Engineer: A lysine held between two antibody aspartates is the most distinctive residue of this site on a bacterial DNA ligase. The binder is an antibody Fv, numbered sequentially along each chain rather than by an antibody scheme.

The target is: MFTGLPPIVINAEEIDSPFAGKTVVLTGSLSQMSRDDAKARLVELGAKVAGSVSKKTDLVIAGEAAGSKLAKAQELGIEVIDEAEMLRLLGS

The starting design is: VH: QVQLVQSGAELKKPGSSVKVSCKASGYTFTKHDMNWVKQAPGQGLEWIGRIDPEKGKTHYNQDFKDKATLTVDKSTNTAYMELSSLRSEDTAVYYCARELGRSLKDWGQGTLVTVSS VL: DIQMTQSPSTLSASVGDRVTITCKASENINSFLSWYQQKPGKAPKLLIYGASKLQTGVPSRFSGSGSGTDFTLTISSLQPDDFATYYCGQNRNDTLTFGQGTKVEVK

Computed backbone of the complex, before any changes:
């Protein structure tokens, strides 16, 4: 019995997820997973994870003790969610 | 409170040009793209283009690339749209709109440009 | 360019009706869709952003749904203030495009 499916090349922006096509910035400390693990999971769900906040940023995920990136997101009017909301969206 | 105040109505002859202004207040002007939208009489909304006020970078709807020129004056927090070689089909209300989170959140009151012989 | 097709173009309804307006994109736009309301002689007003998120100050009878190519604006119980023209607008890439509009008028 074979289960050999051909590899599927999926454009990250075409994934059906709440993160698909979004430029996301992580800031602050996460308590439930490492930032590297969160980044990897977000990328799997179609996000582009950036290191800095700009007006092109779609979403900021702010953990504890978030610093200047959170302040810049608020100044630019960028959507901000916390780790709990990120985890909820990752499980959907 | 965000406000976008546009210049007054214009009556122009074919072949001339017009420059519509949009003065912004209540936010940091350089941090948000400014968009321009056309609405011909009895018609829907048509996006003209956007400008990054900090860098001056523009993106245009291909249909307006040879018609509209977008500029800003950072010292007065004012965006401008110039329409060239005016024709009767350029008769419309023109709006400026501030972009926030990929949406046009704040809109000017509109400027009627009428082009007639 | 990404074309946005709204339906219906005109809709007659009574106060209290459930109103549904659809918007279809010619290609995937993820959740980068907004809904706007416009009354005669006035600028458009943002209602819904990110396909489903309610703009501040917008009544909860308005809701948005969909992702990818198929999107819906719903007014759960139409009020007198809701007779207007509605536009969807996509902003996935460098260009922004609107649907042609849906006029909601009194029956």
């Amino acid at each position: 019995m074979f289960t050999g499916l051909p590899p599927i090349v999926i454009n990250a922006e075409e994934i059906d997820s709440p993160f698909a096509g979004k430029t996301v910035v992580l800031t602050g400390s996460l308590s439930q997973m490492s930032r590297d693990d969160a980044k990897a999971r977000l990328v799997e769900l179609g996000a582009k994870v950036a290191g800095s906040v700009s007006k092109k940023t779609d979403l900021v995920i702010a953990g504890e003790a978030a610093g200047s990136k959170l302040a810049k997101a608020q100044e630019l009017g960028i959507e901000v969610i916390d780790e709990a909301e990120m985890l909820r969206l990752l499980g959907s | 409170q965000v406000q976008l105040v546009q210049s007054g109505a214009e009556l122009k002859k074919p072949g001339s040009s017009v420059k519509v202004s949009c003065k912004a207040s209540g936010y940091t002007f350089t941090k948000h793209d400014m968009n321009w939208v056309k609405q011909a009489p009895g018609q829907g909304l048509e996006w003209i283009g956007r400008i990054d006020p900090e860098k001056g970078k523009t993106h245009y709807n291909q249909d307006f690339k040879d018609k509209a020129t977008l500029t800003v004056d950072k010292s007065t927090n004012t965006a401008y749209m110039e329409l060239s070689s005016l024709r009767s089909e350029d008769t419309a209300v023109y709006y400026c709109a501030r972009e926030l989170g990929r949406s046009l959140k704040d809109w000017g009151q509109g400027t009627l440009v009428t082009v007639s012989s | 360019d990404i074309q946005m097709t709204q339906s219906p173009s005109t809709l007659s309804a009574s106060v209290g009706d459930r109103v549904t307006i659809t918007c279809k994109a010619s290609e995937n736009i993820n959740s980068f869709l907004s809904w706007y309301q416009q009354k005669p002689g006035k600028a458009p007003k943002l209602l819904i952003y990110g396909a489903s998120k309610l703009q501040t100050g917008v009544p909860s009878r308005f809701s948005g749904s969909g992702s990818g190519t198929d999107f819906t604006l719903t007014i759960s119980s139409l009020q007198p203030d809701d007779f207007a023209t509605y536009y969807c607008g996509q902003n996935r890439n460098d260009t922004l495009t609107f649907g042609q509009g849906t006029k909601v008028e009194v029956k």

Analyst: That lysine is the target's K55, in a loop with K56. The site also includes a helical patch around E75 and L76, and loops carrying E13, A20 to K22, D58 and G77 to E79. All structures and outcomes here are computed, and none has been checked by experiment.

Engineer: If the binder carried light-chain N28T/R92H, would it bind more strongly?

Analyst: No, binding is predicted to weaken. In CDR-L1, N28 hydrogen-bonds to the target's E14 and the backbone of E13, while R92 in CDR-L3 forms salt bridges with both glutamates. The candidate has no reliable pose. Histidine is shorter than arginine and mostly uncharged, which may matter, but the two mutations cannot be judged separately. The starting design remains the current lead.

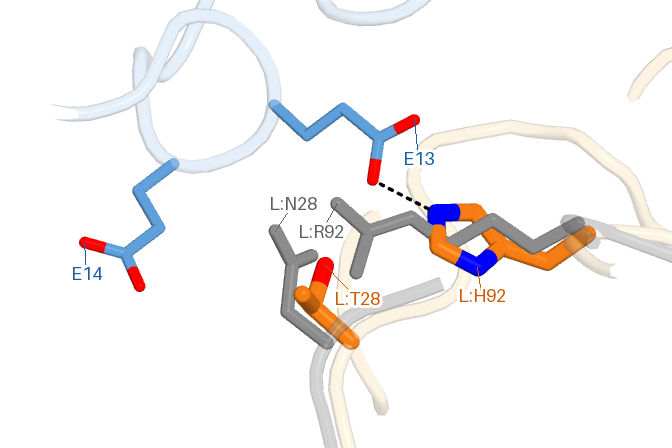
Light-chain N28T/R92H beside target E13 and E14, with old side chains gray, new ones orange and target residues blue. Each close-up shows one of several predicted models, with close polar atoms joined by dashes; the discussion ignores those that don't recur across predictions.

Engineer: Does heavy-chain D33P favour binding or disfavour it?

Analyst: The prediction disfavours it. D33, in CDR-H1, forms salt bridges with the target's K55 and K56, and with proline there is no dependable placement of the antibody. Proline removes the negative charge and constrains the backbone, and either could be responsible.

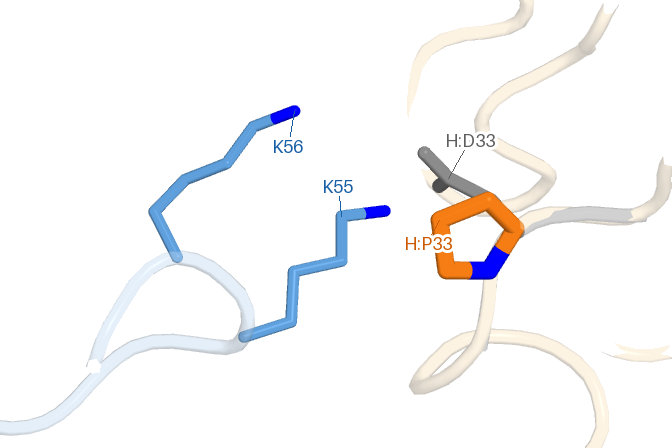
Heavy-chain D33P, laid onto the earlier pose, with target K55 and K56.

Engineer: Is complex formation favoured or disfavoured by light-chain F32N?

Analyst: Disfavoured, in the model. This CDR-L1 phenylalanine rests against the target's G21 and K22, whereas the asparagine candidate finds no convincing pose. Glycine leaves the backbone accessible to a flat ring, and a small polar amide probably covers that surface poorly.

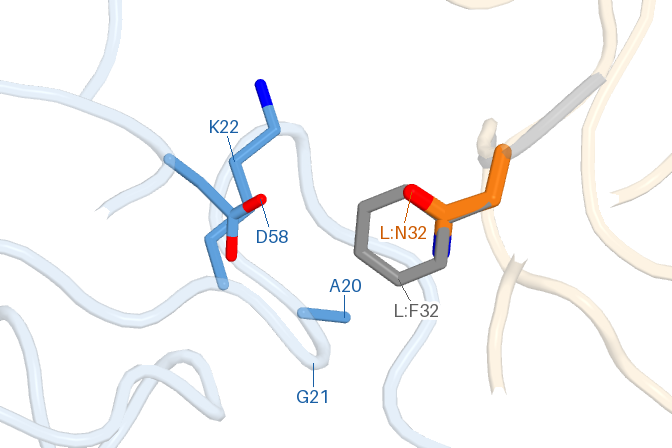
Light-chain F32N, laid onto the earlier pose, with target A20, G21, K22 and D58.

Engineer: Is heavy-chain L100Q a neutral change?

Analyst: No, it is predicted to be beneficial, and this candidate becomes the current lead. Leucine and glutamine both lie against the target's G77 from CDR-H3. Elsewhere, light-chain N30 loses its hydrogen bond to the target's E13 backbone, so the contacts do not explain the gain. A polar side chain may simply suit a spot beside exposed backbone.

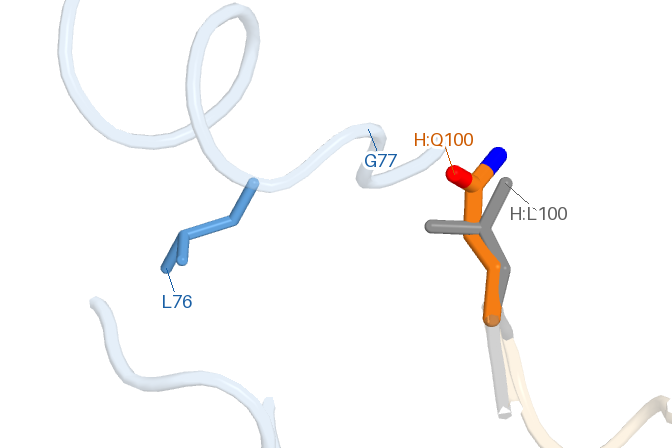
Heavy-chain L100Q with target L76 and G77.

Engineer: My colleague thinks light-chain N28Q binds more poorly than the current lead. Is that true?

Analyst: No, predicted binding is comparable. Asparagine hydrogen-bonds to the target's E13 backbone, and the longer glutamine leans on E14 instead. That particular bond seems replaceable, but the exchange brings no advantage, so N28 stays.

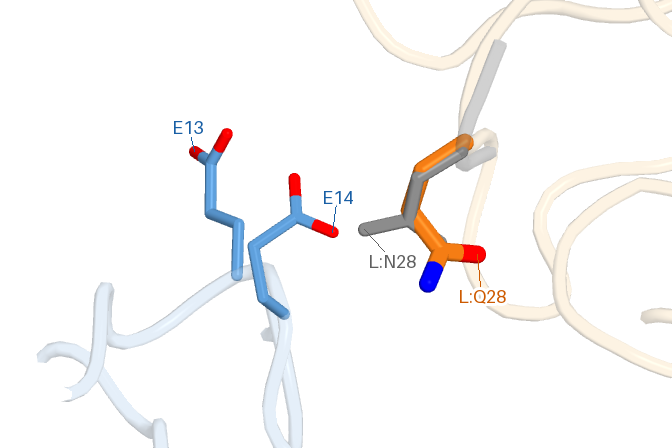
Light-chain N28Q with target E13 and E14.

Engineer: Would light-chain N30Y strengthen binding?

Analyst: No, it is expected to weaken it greatly. N30, in CDR-L1, touches the target's A20 in the current lead. The tyrosine candidate cannot be placed with confidence, so its contacts offer no explanation, and the mutation is left out.

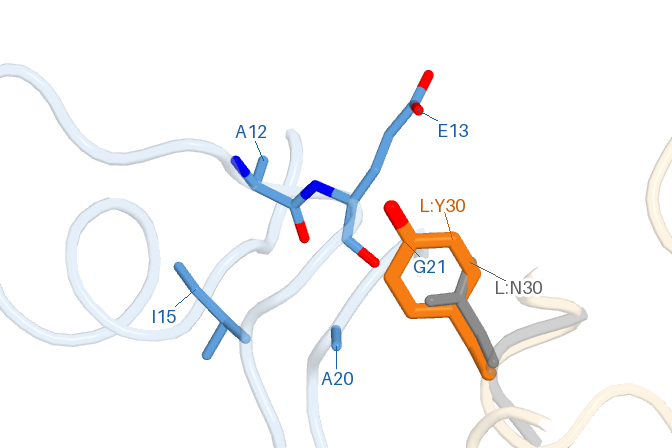
Light-chain N30Y, laid onto the earlier pose, with target A12, E13, I15, A20 and G21.

Engineer: Does arginine there, light-chain N30R, help or hurt?

Analyst: It hurts predicted binding badly. A positive charge might seem suited to the target's nearby E13 and E14, but the asparagine's contact with A20 gives way to an uncertain pose. Having acidic neighbours is apparently not enough.

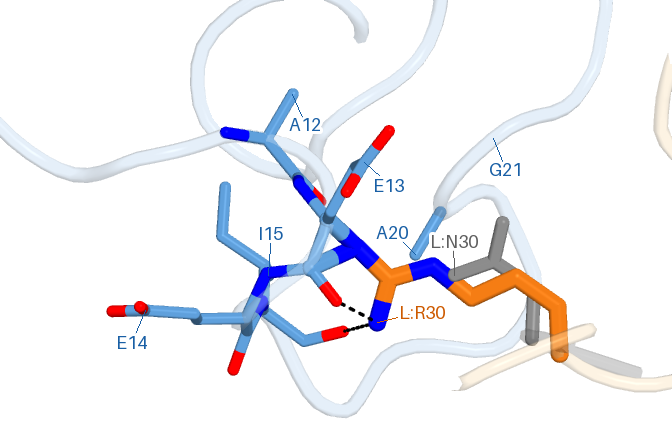
Light-chain N30R with target A12, E13, E14, I15, A20 and G21.

Engineer: How does complex formation respond to heavy-chain D33S together with light-chain N30L?

Analyst: It is strongly disfavoured in the prediction. The current lead has D33 paired with the target's K55 and K56, and N30 against A20, while this candidate has no trustworthy pose. Serine, like proline, cannot form those salt bridges. That fits a need for the acid, although the leucine could contribute to the loss too.

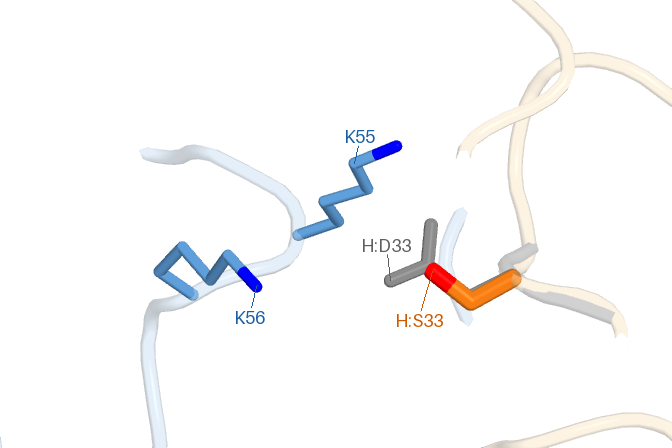
Heavy-chain D33S, laid onto the earlier pose, with target K55 and K56.

Engineer: Is heavy-chain D52Y neutral as far as binding goes?

Analyst: No, it is computed to be highly detrimental. D52, in CDR-H2, is the other aspartate paired with the target's K55. Tyrosine puts a bulky, uncharged ring in its place, and no settled pose emerges. I infer that this lysine is best met by compact acidic side chains.

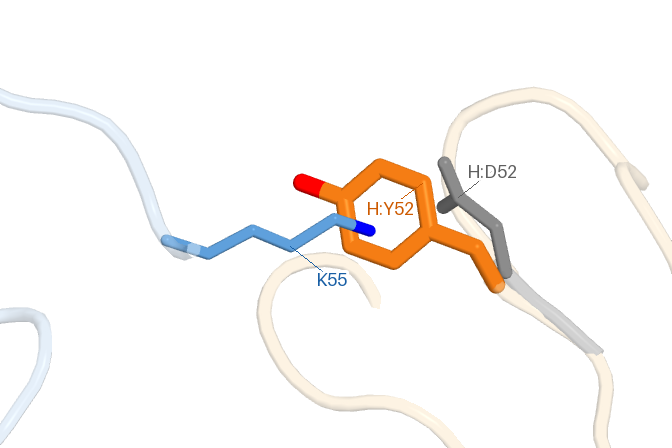
Heavy-chain D52Y, laid onto the earlier pose, with target K55.

Engineer: My colleague expects heavy-chain E99Q to bind worse than the current lead. Do you agree?

Analyst: Yes, and the predicted loss is large. E99, in CDR-H3, has no consistent contact with the target, yet the glutamine candidate lacks a reliable pose. Direct contacts cannot account for that. The two side chains are similar in shape, so the charge may support the loop or help attract this lysine-rich site.

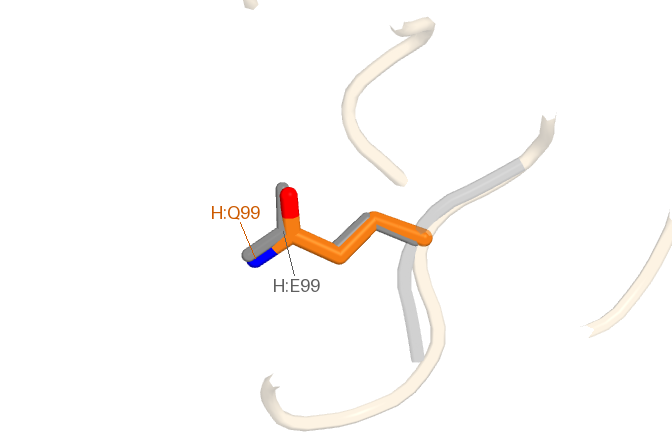
Heavy-chain E99Q, laid onto the earlier pose, with no target residue near enough to draw.

Engineer: With heavy-chain K31L, would binding get stronger?

Analyst: Yes, the prediction is stronger, making this the current lead. In the preceding lead, K31 of CDR-H1 forms a salt bridge with the target's E75 and touches L76. Leucine gives up the charge pair and packs against both helix residues. An exposed salt bridge often gains little because water competes for its charges, so nonpolar packing is plausibly worth more here.

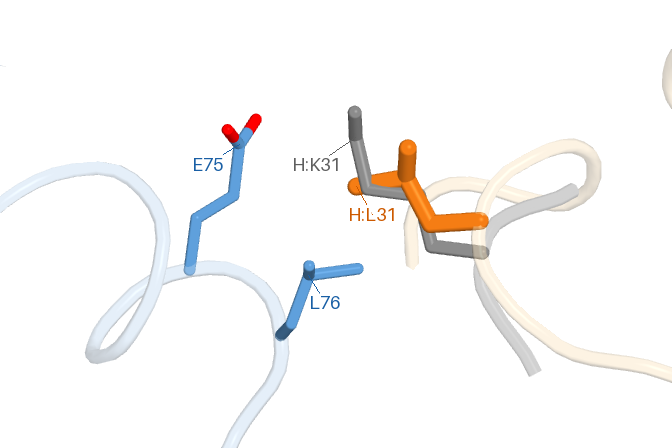
Heavy-chain K31L with target E75 and L76.

Engineer: On this lead, does light-chain N30Y favour binding or disfavour it?

Analyst: It favours predicted binding, and the candidate takes over as the current lead. Asparagine now only grazes the target's A20 and G21, whereas tyrosine lies against both and reaches E13. Its broad ring seems to fill out a thin contact. The same mutation fares very badly without heavy-chain K31L, so its value depends on the background. Perhaps better packing by the heavy chain steadies the pose enough for the ring to help.

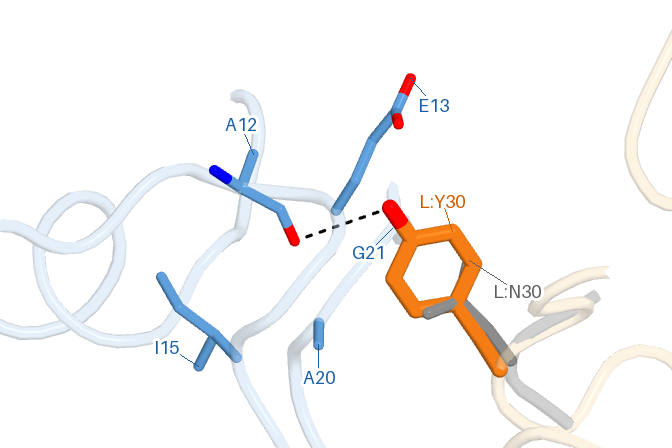
Light-chain N30Y with target A12, E13, I15, A20 and G21.

Engineer: Is the complex favoured or disfavoured by light-chain F32W?

Analyst: Heavily disfavoured, by the prediction. Tryptophan keeps phenylalanine's packing on the target's G21 and K22, reaches D58 and adds a hydrogen bond to the G21 backbone. Those contacts do not explain the loss. The larger ring may strain the surrounding fit, and touching more of the target does not guarantee a better interface. Phenylalanine stays.

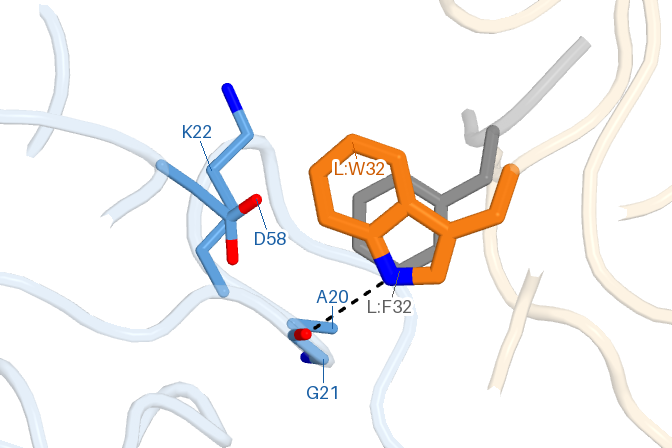
Light-chain F32W with target A20, G21, K22 and D58.

Engineer: Is heavy-chain G101T a neutral mutation?

Analyst: Yes, essentially neutral in the model. This CDR-H3 glycine makes no lasting contact, while threonine rests on the target's I78. The new packing may be offset by restricting a flexible loop position. The current lead keeps its glycine.

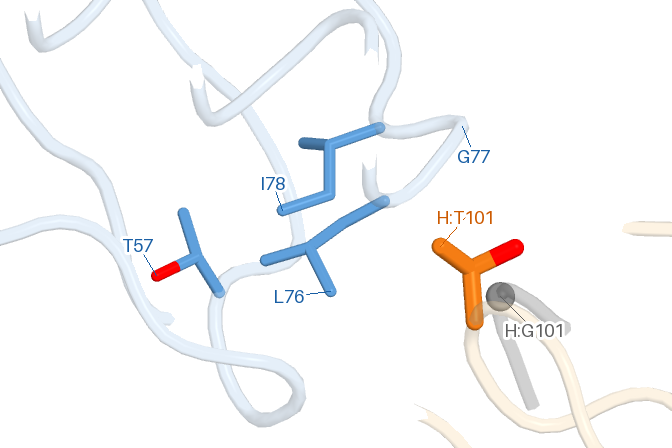
Heavy-chain G101T with target T57, L76, G77 and I78.

Engineer: Is my colleague right to think heavy-chain Q100K binds more poorly than the current lead?

Analyst: Yes, the prediction supports your colleague. Glutamine now just brushes the target's L76 and G77, and lysine makes fuller contact with G77 without benefit. Leucine also touches G77 and trails glutamine, so packing there seems not to decide the matter. An added positive charge may be unwelcome at a site with several lysines.

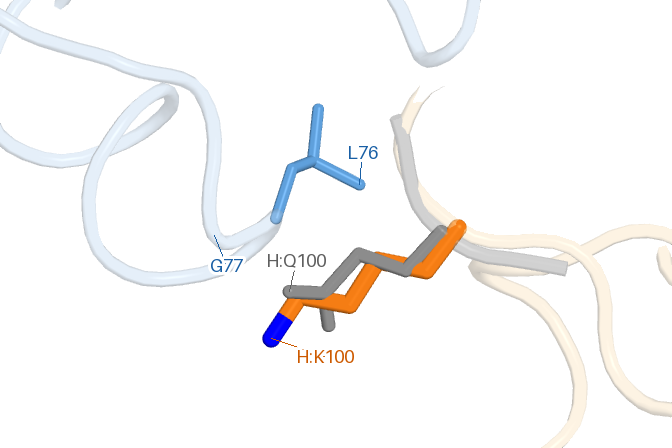
Heavy-chain Q100K with target L76 and G77.

Engineer: Would light-chain Y30N/F32Y make binding stronger?

Analyst: No, it is predicted to be far weaker. The current lead's two rings cover the target's E13 and A20 to K22, and this candidate has no credible pose. Reverting position 30 undoes an earlier gain, and the hydroxyl at 32 may fit poorly, but tyrosine at 32 is not seen on its own. Neither mutation is kept.

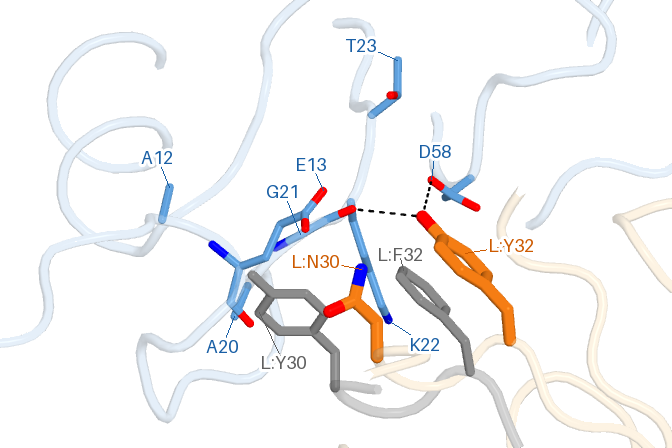
Light-chain Y30N/F32Y with target A12, E13, A20, G21, K22, T23 and D58.

Engineer: Does heavy-chain H32F/G101T favour binding or disfavour it?

Analyst: It favours binding in the prediction, and both mutations enter the current lead. In CDR-H1, phenylalanine takes over histidine's packing on the target's L76, while threonine adds the contact with I78 that glycine lacks. A nonpolar ring is a natural partner for leucine. Since G101T alone is neutral on the same background, the gain probably comes from H32F or from the two acting together.

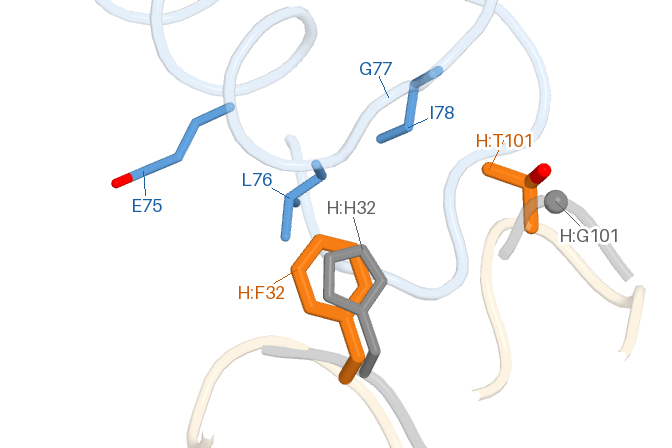
Heavy-chain H32F/G101T with target E75, L76, G77 and I78.

Engineer: Which design is best overall?

Analyst: That candidate, carrying heavy-chain K31L/H32F/L100Q/G101T and light-chain N30Y. It is predicted to bind far better than the starting design, with a confidently modelled interface.

Its sequences are: VH: QVQLVQSGAELKKPGSSVKVSCKASGYTFTLFDMNWVKQAPGQGLEWIGRIDPEKGKTHYNQDFKDKATLTVDKSTNTAYMELSSLRSEDTAVYYCAREQTRSLKDWGQGTLVTVSS VL: DIQMTQSPSTLSASVGDRVTITCKASENIYSFLSWYQQKPGKAPKLLIYGASKLQTGVPSRFSGSGSGTDFTLTISSLQPDDFATYYCGQNRNDTLTFGQGTKVEVK

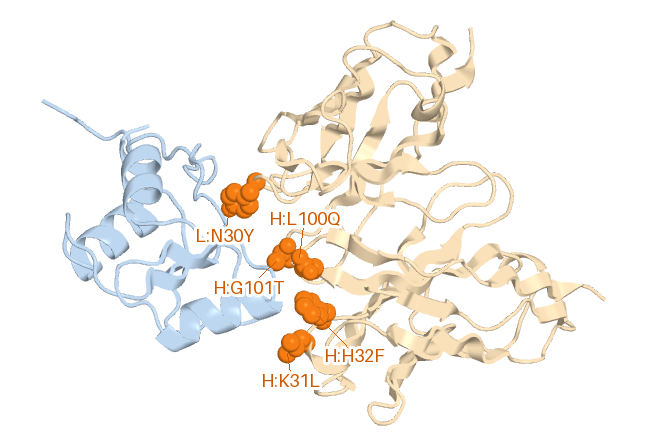
The whole final complex, with the target pale blue, the binder pale orange and side chains that differ from the start as orange spheres.

Engineer: What does this target want from a binder?

Analyst: The predictions favour charge pairs combined with well-fitted packing. Heavy-chain D33 and D52 supply acids for the target's K55. Heavy-chain R102 pairs with target D58 and light-chain K53 with target E79, though neither is varied here, and K53 also sits near the like charge of target K22.

The target's E75 and L76 patch prefers nonpolar partners, heavy-chain L31 and F32, with T101 resting on target I78 nearby. The loop from A20 to K22 suits aromatic rings: phenylalanine at light-chain 32 and, once heavy-chain L31 is present, tyrosine at light-chain 30. Uncharged, polar glutamine does best of the residues tried at heavy-chain 100.

The predictions argue against removing the heavy-chain acids at 33, 52 or 99, even though E99 makes no steady contact. They also disfavour asparagine or tryptophan at light-chain 32 and, in the backgrounds tried, a positive charge at light-chain 30 or heavy-chain 100.